# Mutating a minibinder against YafP

The target is the putative N-acetyltransferase YafP from Lactobacillus brevis KB290.

Target sequence: MRLKTYEAKDLFDAYQLFRETVQKVNSHDYSPAQITAWLGPDTPAVQAKWQATLLDHQTYTAWQDDELVGFADMTSTGYLDRLYVSADHQGEGIGRELVTALEQAIPVSQYETAASITARPFFMAQGYQVIKQNTVVRDSVAMANFSMVKKANK

Starting binder sequence: QDFDFDELKDDPEKLADFLEVLEDFIENGFGDGNGLGLSKEEFKKKLIVAAYFLRLFYLAMKNASDEEKDKYKKEFQDFLDENKDFLEELVQ

Nothing here is measured: every structure and every effect on binding comes from a computational prediction.

## Round 1: L56->K and E75->R

Introduced into this binder, L56->K and E75->R are a predicted setback for binding. They put positive charge in place of a hydrophobic side chain on helix 3 and an acidic one on helix 4. Neither the start nor the mutant docks convincingly, so contacts cannot explain the drop. The start remains the running best.

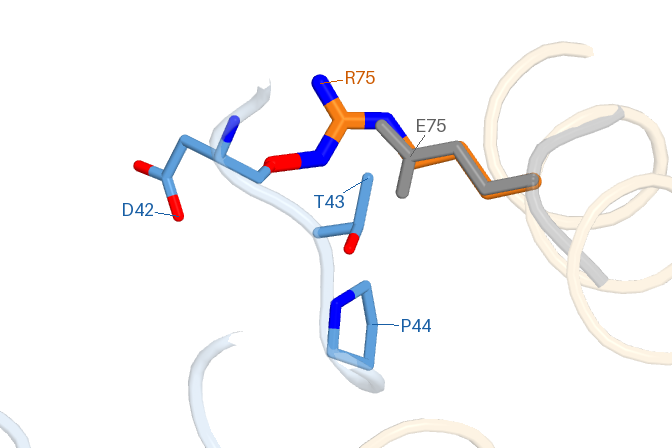
Binder E75->R near target D42, T43 and P44, with the old binder laid onto the new pose; the old side chain is gray, the new one orange and the target's residues blue. Only one of the repeated predictions is pictured each time, with dashes for its possible hydrogen bonds; only those that persist from model to model count as bonds in the text.

## Round 2: A60->D

Following A60->D, the modelled complex with the target is less stable. A small methyl group on binder helix 3 becomes a carboxylate, which is costly to bury and less favorable in a helix. Either could matter, but the binder's placement stays uncertain. A60 is kept.

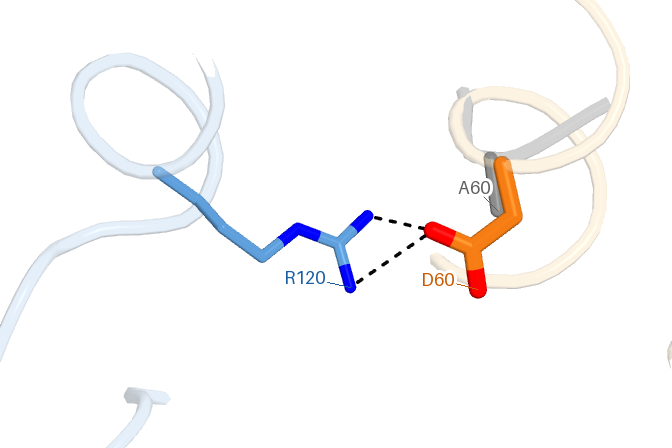
Binder A60->D near target R120, with the old binder laid onto the new pose.

## Round 3: N34->D and V49->D

The N34->D, V49->D mutant is expected to bind the target less avidly than the running best. It adds negative charge to a binder loop and to helix 3, where it also removes a hydrophobic side chain. There is no reliable interface to inspect, and both mutations are dropped.

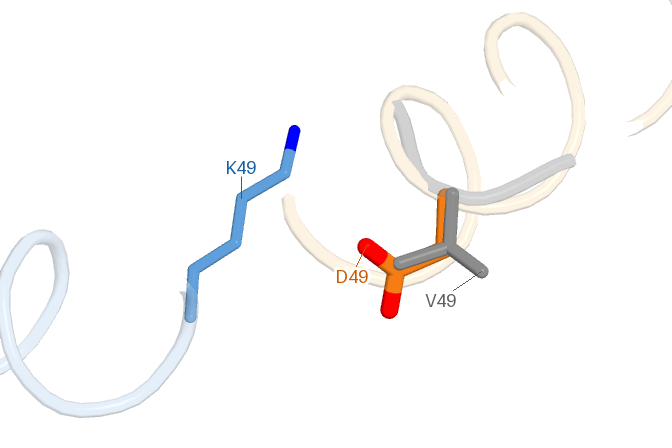
Binder V49->D near target K49, with the old binder laid onto the new pose.

## Round 4: F57->L and E75->N

With F57->L and E75->N on the binder, predicted affinity decreases relative to the running best. Helix 3 loses an aromatic ring, and helix 4 trades an acid for a shorter, neutral amide. Docking is still unresolved, leaving the cause open. Neither is retained.

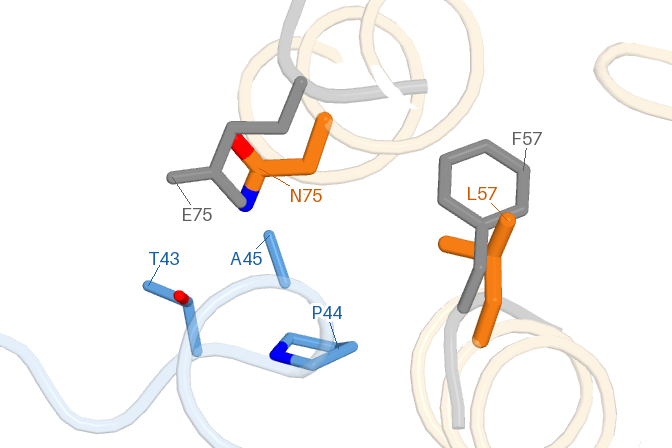
Binder E75->N and F57->L with target T43, P44 and A45.

## Round 5: V49->L

Introduced alone, V49->L is a setback for computed binding. This helix 3 position stays hydrophobic but gains a carbon and branches farther from the backbone. Shape may therefore matter here, although no dependable pose supports that inference. V49 stays.

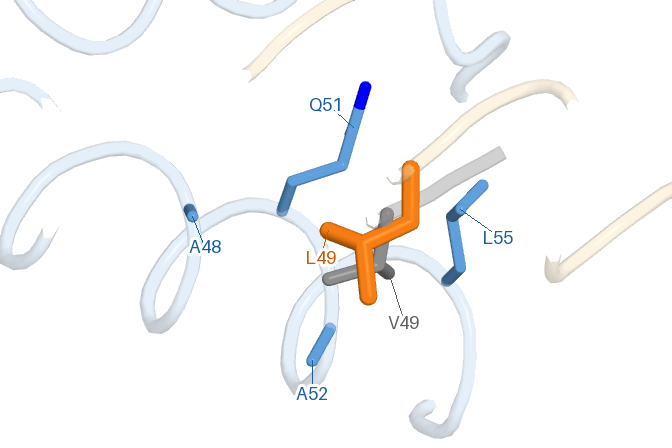
Binder V49->L with target A48, Q51, A52 and L55.

## Round 6: L56->F and Y72->F

Following L56->F and Y72->F, the complex is predicted to be less stable. Binder helix 3 gains a bulky ring and helix 4 loses a hydroxyl. The added hydrophobicity does not settle the binder onto the target, and the starting sequence still leads.

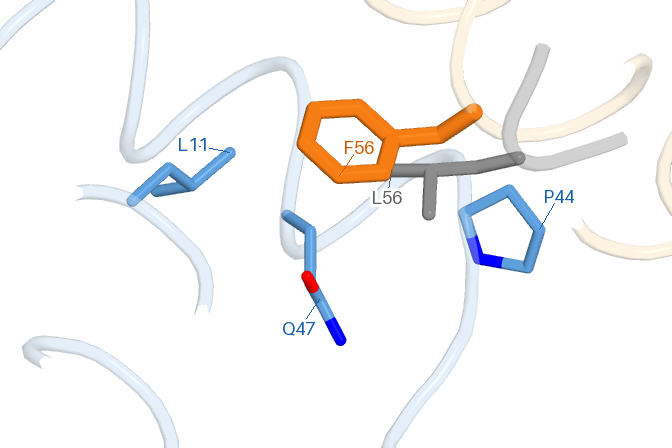
Binder L56->F with target L11, P44 and Q47.

## Round 7: E89->Y

The E89->Y mutant should, by prediction, bind the target far more avidly than the running best. The binder now adopts a credible pose, yet Y89, near the end of helix 4, makes no persistent contact with the target. The effect seems indirect: replacing an acid with an aromatic ring might alter helix packing or reduce the binder's negative charge. E89->Y is carried forward.

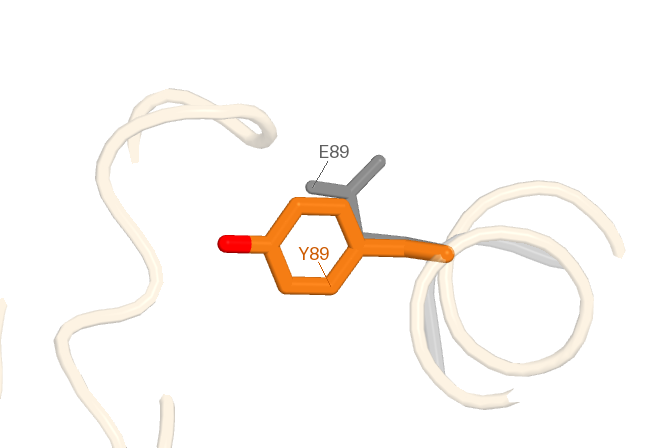
Binder E89->Y, with no target residue close enough to be drawn.

## Round 8: D2->K and L80->I

With D2->K and L80->I on the binder, computed affinity increases relative to the running best. Position 2, in the N-terminal loop, reverses charge, while position 80, on helix 4, changes its branching. Neither holds a contact with the target before or after. Elsewhere, binder Y52 loses its hydrogen bond to the backbone of target A8, so the contacts do not account for the gain. Both mutations join the running best.

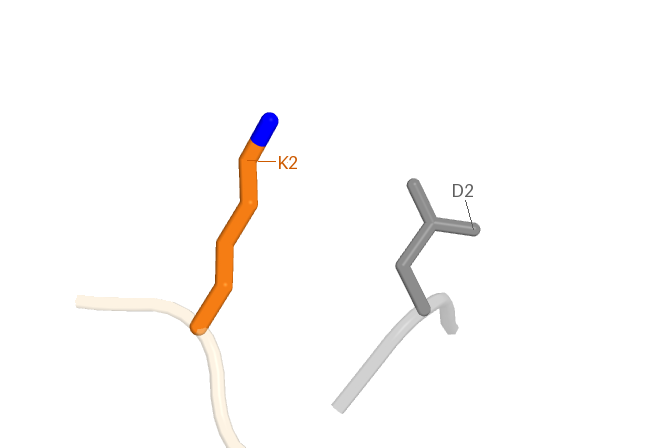
Binder D2->K, with the old binder laid onto the new pose and no target residue close enough to be drawn.

## Round 9: F53->M and F57->N

Introduced together, F53->M and F57->N are a large setback for predicted binding. In the running best, binder F53 lies against target P44, A45 and A48, while F57, a turn further along helix 3, grazes P44. The mutant no longer has a well-defined pose.

Proline and alanines offer a shallow, nonpolar surface that suits flat rings. A flexible methionine and a polar asparagine probably cover it less well, though their effects cannot be separated. Both phenylalanines stay.

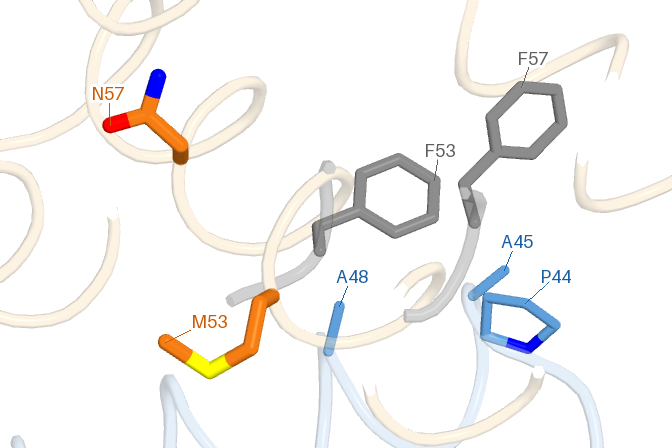
Binder F53->M and F57->N with target P44, A45 and A48.

## Round 10: F53->Y and L56->K

Following F53->Y and L56->K, the modelled complex is much less stable. Beforehand, binder F53 covers target P44, A45 and A48, and L56 rests against P44 and Q47. Afterward, the binder cannot be placed reliably. Tyrosine preserves the ring, whereas lysine brings a charge to a nonpolar contact, so L56->K is the likelier cause on chemical grounds. Both are discarded.

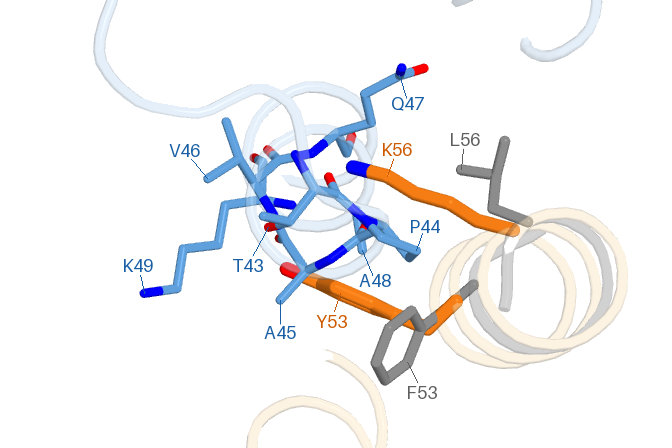
Binder F53->Y and L56->K beside target residues T43 through K49, with the variant laid onto the earlier design's pose.

## Round 11: V49->T and N63->D

The V49->T, N63->D mutant is predicted to bind far less avidly than the running best. Binder V49 sits against target Q51 and A52, while N63, further along helix 3, has no lasting target contact. With both changed, the docking becomes uncertain.

Threonine keeps valine's shape but replaces a methyl with a hydroxyl, which may be poorly satisfied in this contact. Together with rounds 3 and 5, this suggests a preference for a compact, nonpolar side chain, although the new charge at 63 could also contribute. The running best is unchanged.

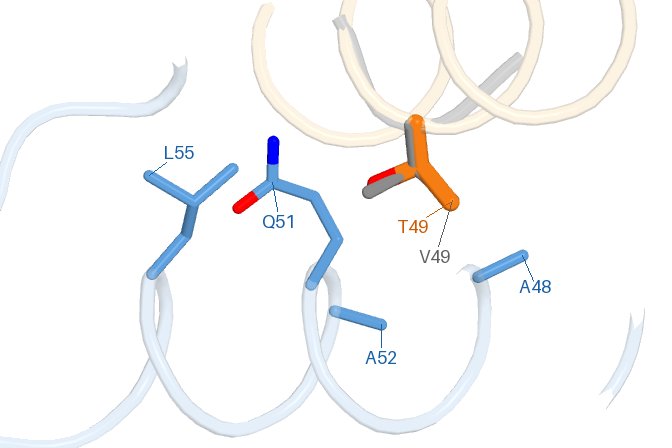
Binder V49->T with target A48, Q51, A52 and L55.

## Round 12: G29->E and Y52->T

With G29->E and Y52->T on the binder, predicted affinity rises sharply relative to the running best. Loop position 29 stays off the interface. On helix 3, Y52 reaches across to touch target A8 and hydrogen-bond to the backbone of K9; the shorter T52 instead nestles against target Q51 and hydrogen-bonds to it. Binder I48 also gains contact with Q51, while the salt bridge between binder K45 and target D56 disappears.

Threonine offers glutamine both a hydroxyl and a small packing surface, and may let helix 3 sit more snugly. G29->E could also help by restricting the loop, so the credit cannot be assigned. Both are carried forward.

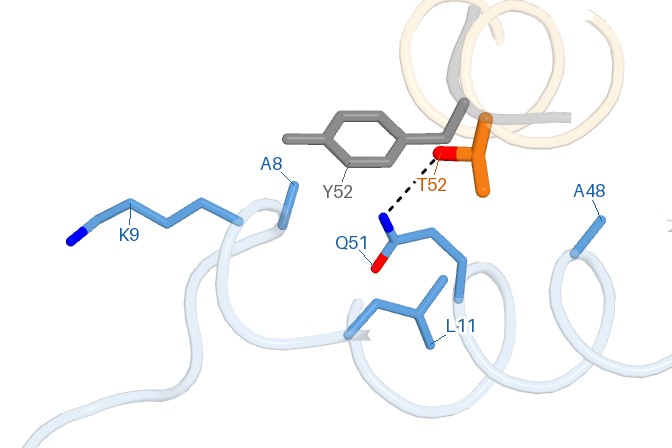
Binder Y52->T with target A8, K9, L11, A48 and Q51.

## Round 13: F53->Y and E75->S

Introduced into this binder, F53->Y and E75->S are a roughly neutral change for predicted binding. Binder Y53 covers target P44, A45 and A48 just as F53 does. On helix 4, E75 hydrogen-bonds to target T43 and leans on T43 and A45, whereas S75 only brushes A45.

The ring appears to tolerate a hydroxyl, adding suspicion to L56->K in round 10, though the background has changed. The bond to T43 seems dispensable, unless tyrosine compensates for its loss. Neither mutation is adopted.

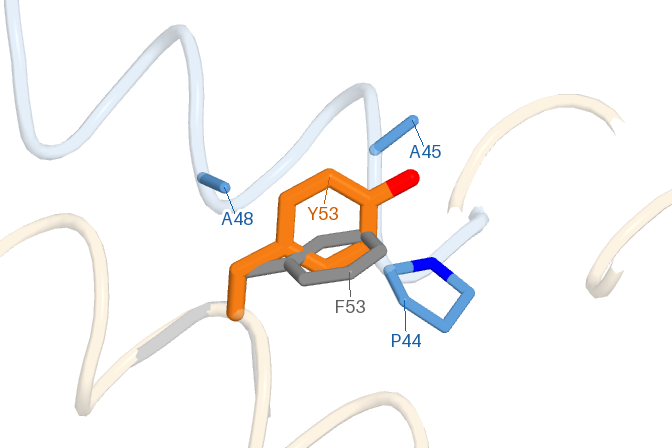
Binder F53->Y with target P44, A45 and A48.

## Round 14: L56->Y and E75->R

Following L56->Y and E75->R, the computed complex is far less stable. The running best has binder L56 against target P44 and Q47, and E75 against T43 and A45; the mutant has no trustworthy pose. Both replacements are larger and may crowd this end of the target helix. Arginine also puts positive charge near that helix's N-terminus, which generally favors negative charge. Either could be responsible, and both are dropped.

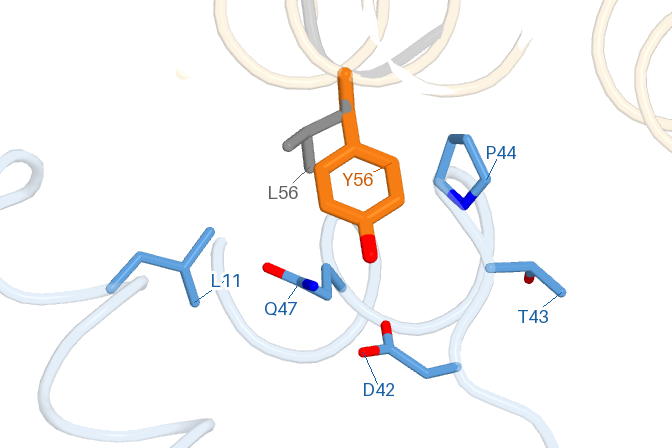
Binder L56->Y with target L11, D42, T43, P44 and Q47, with the variant laid onto the earlier design's pose.

## Round 15: L56->I and E75->Q

The L56->I, E75->Q mutant is expected to bind less avidly than the running best. Binder I56 still meets target P44 and Q47. Q75 keeps a hydrogen bond to T43 and contact with A45, and adds a bond to the A45 backbone, but no longer packs against T43. Binder K45 regains its salt bridge with target D56, while binder A60 loses contact with P44.

The extra polar contacts bring no net gain. Isoleucine's different branching may loosen the fit around P44, though the lost charge at 75 could also matter. Neither mutation is kept.

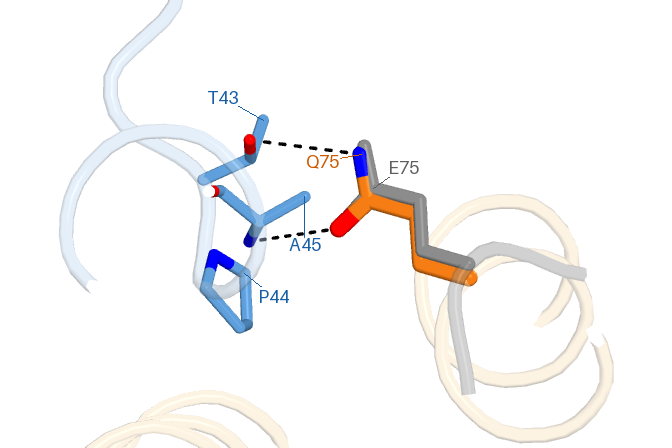
Binder E75->Q with target T43, P44 and A45.

## What this target wants from a binder

The best design overall comes from round 12 and carries D2->K, G29->E, Y52->T, L80->I and E89->Y. Its predicted binding is far better than the start's, and its interface is modelled with confidence.

Final binder sequence: QKFDFDELKDDPEKLADFLEVLEDFIENEFGDGNGLGLSKEEFKKKLIVAATFLRLFYLAMKNASDEEKDKYKKEFQDFIDENKDFLEYLVQ

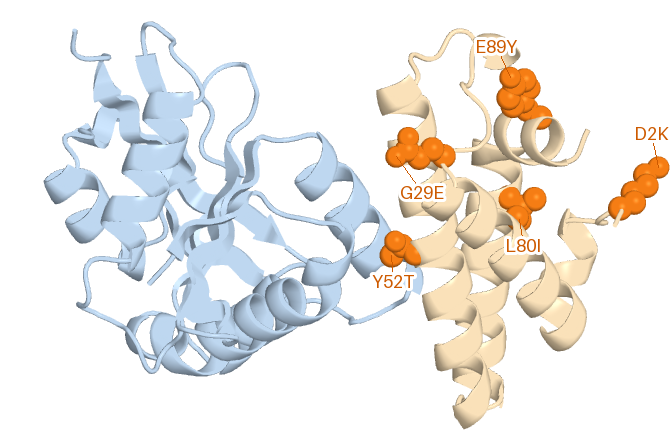
The whole final complex, with the target pale blue, the binder pale orange and side chains that differ from the start as orange spheres.

The predictions favor binder helix 3 lying along the target helix that runs from P44 to D56. Target P44 is the hub, surrounded by binder F53, L56, F57 and A60, with Y72 joining from helix 4. The preferred pattern is an aromatic ring at 53, either phenylalanine or tyrosine, with leucine at 56, phenylalanine at 57 and alanine at 60. Every tested replacement at 56 fares worse, though always alongside another mutation.

Further along, the models favor compact, nonpolar V49 against target Q51 and A52, I48 against Q51 and L55, and small, polar T52 bonding to Q51. Binder K45 touches target L55 and hydrogen-bonds to its backbone; a salt bridge to D56 appears unnecessary. At the other edge, binder E75 bonds to target T43, though serine is tolerated alongside Y53.

The predictions argue against charge at 49, 56 or 60, extra bulk at 49 or 56, arginine at 75, and removing the rings at 53 and 57 together, although most of this evidence comes from paired mutations. They also favor keeping Y89, which improves computed binding without any steady contact with the target.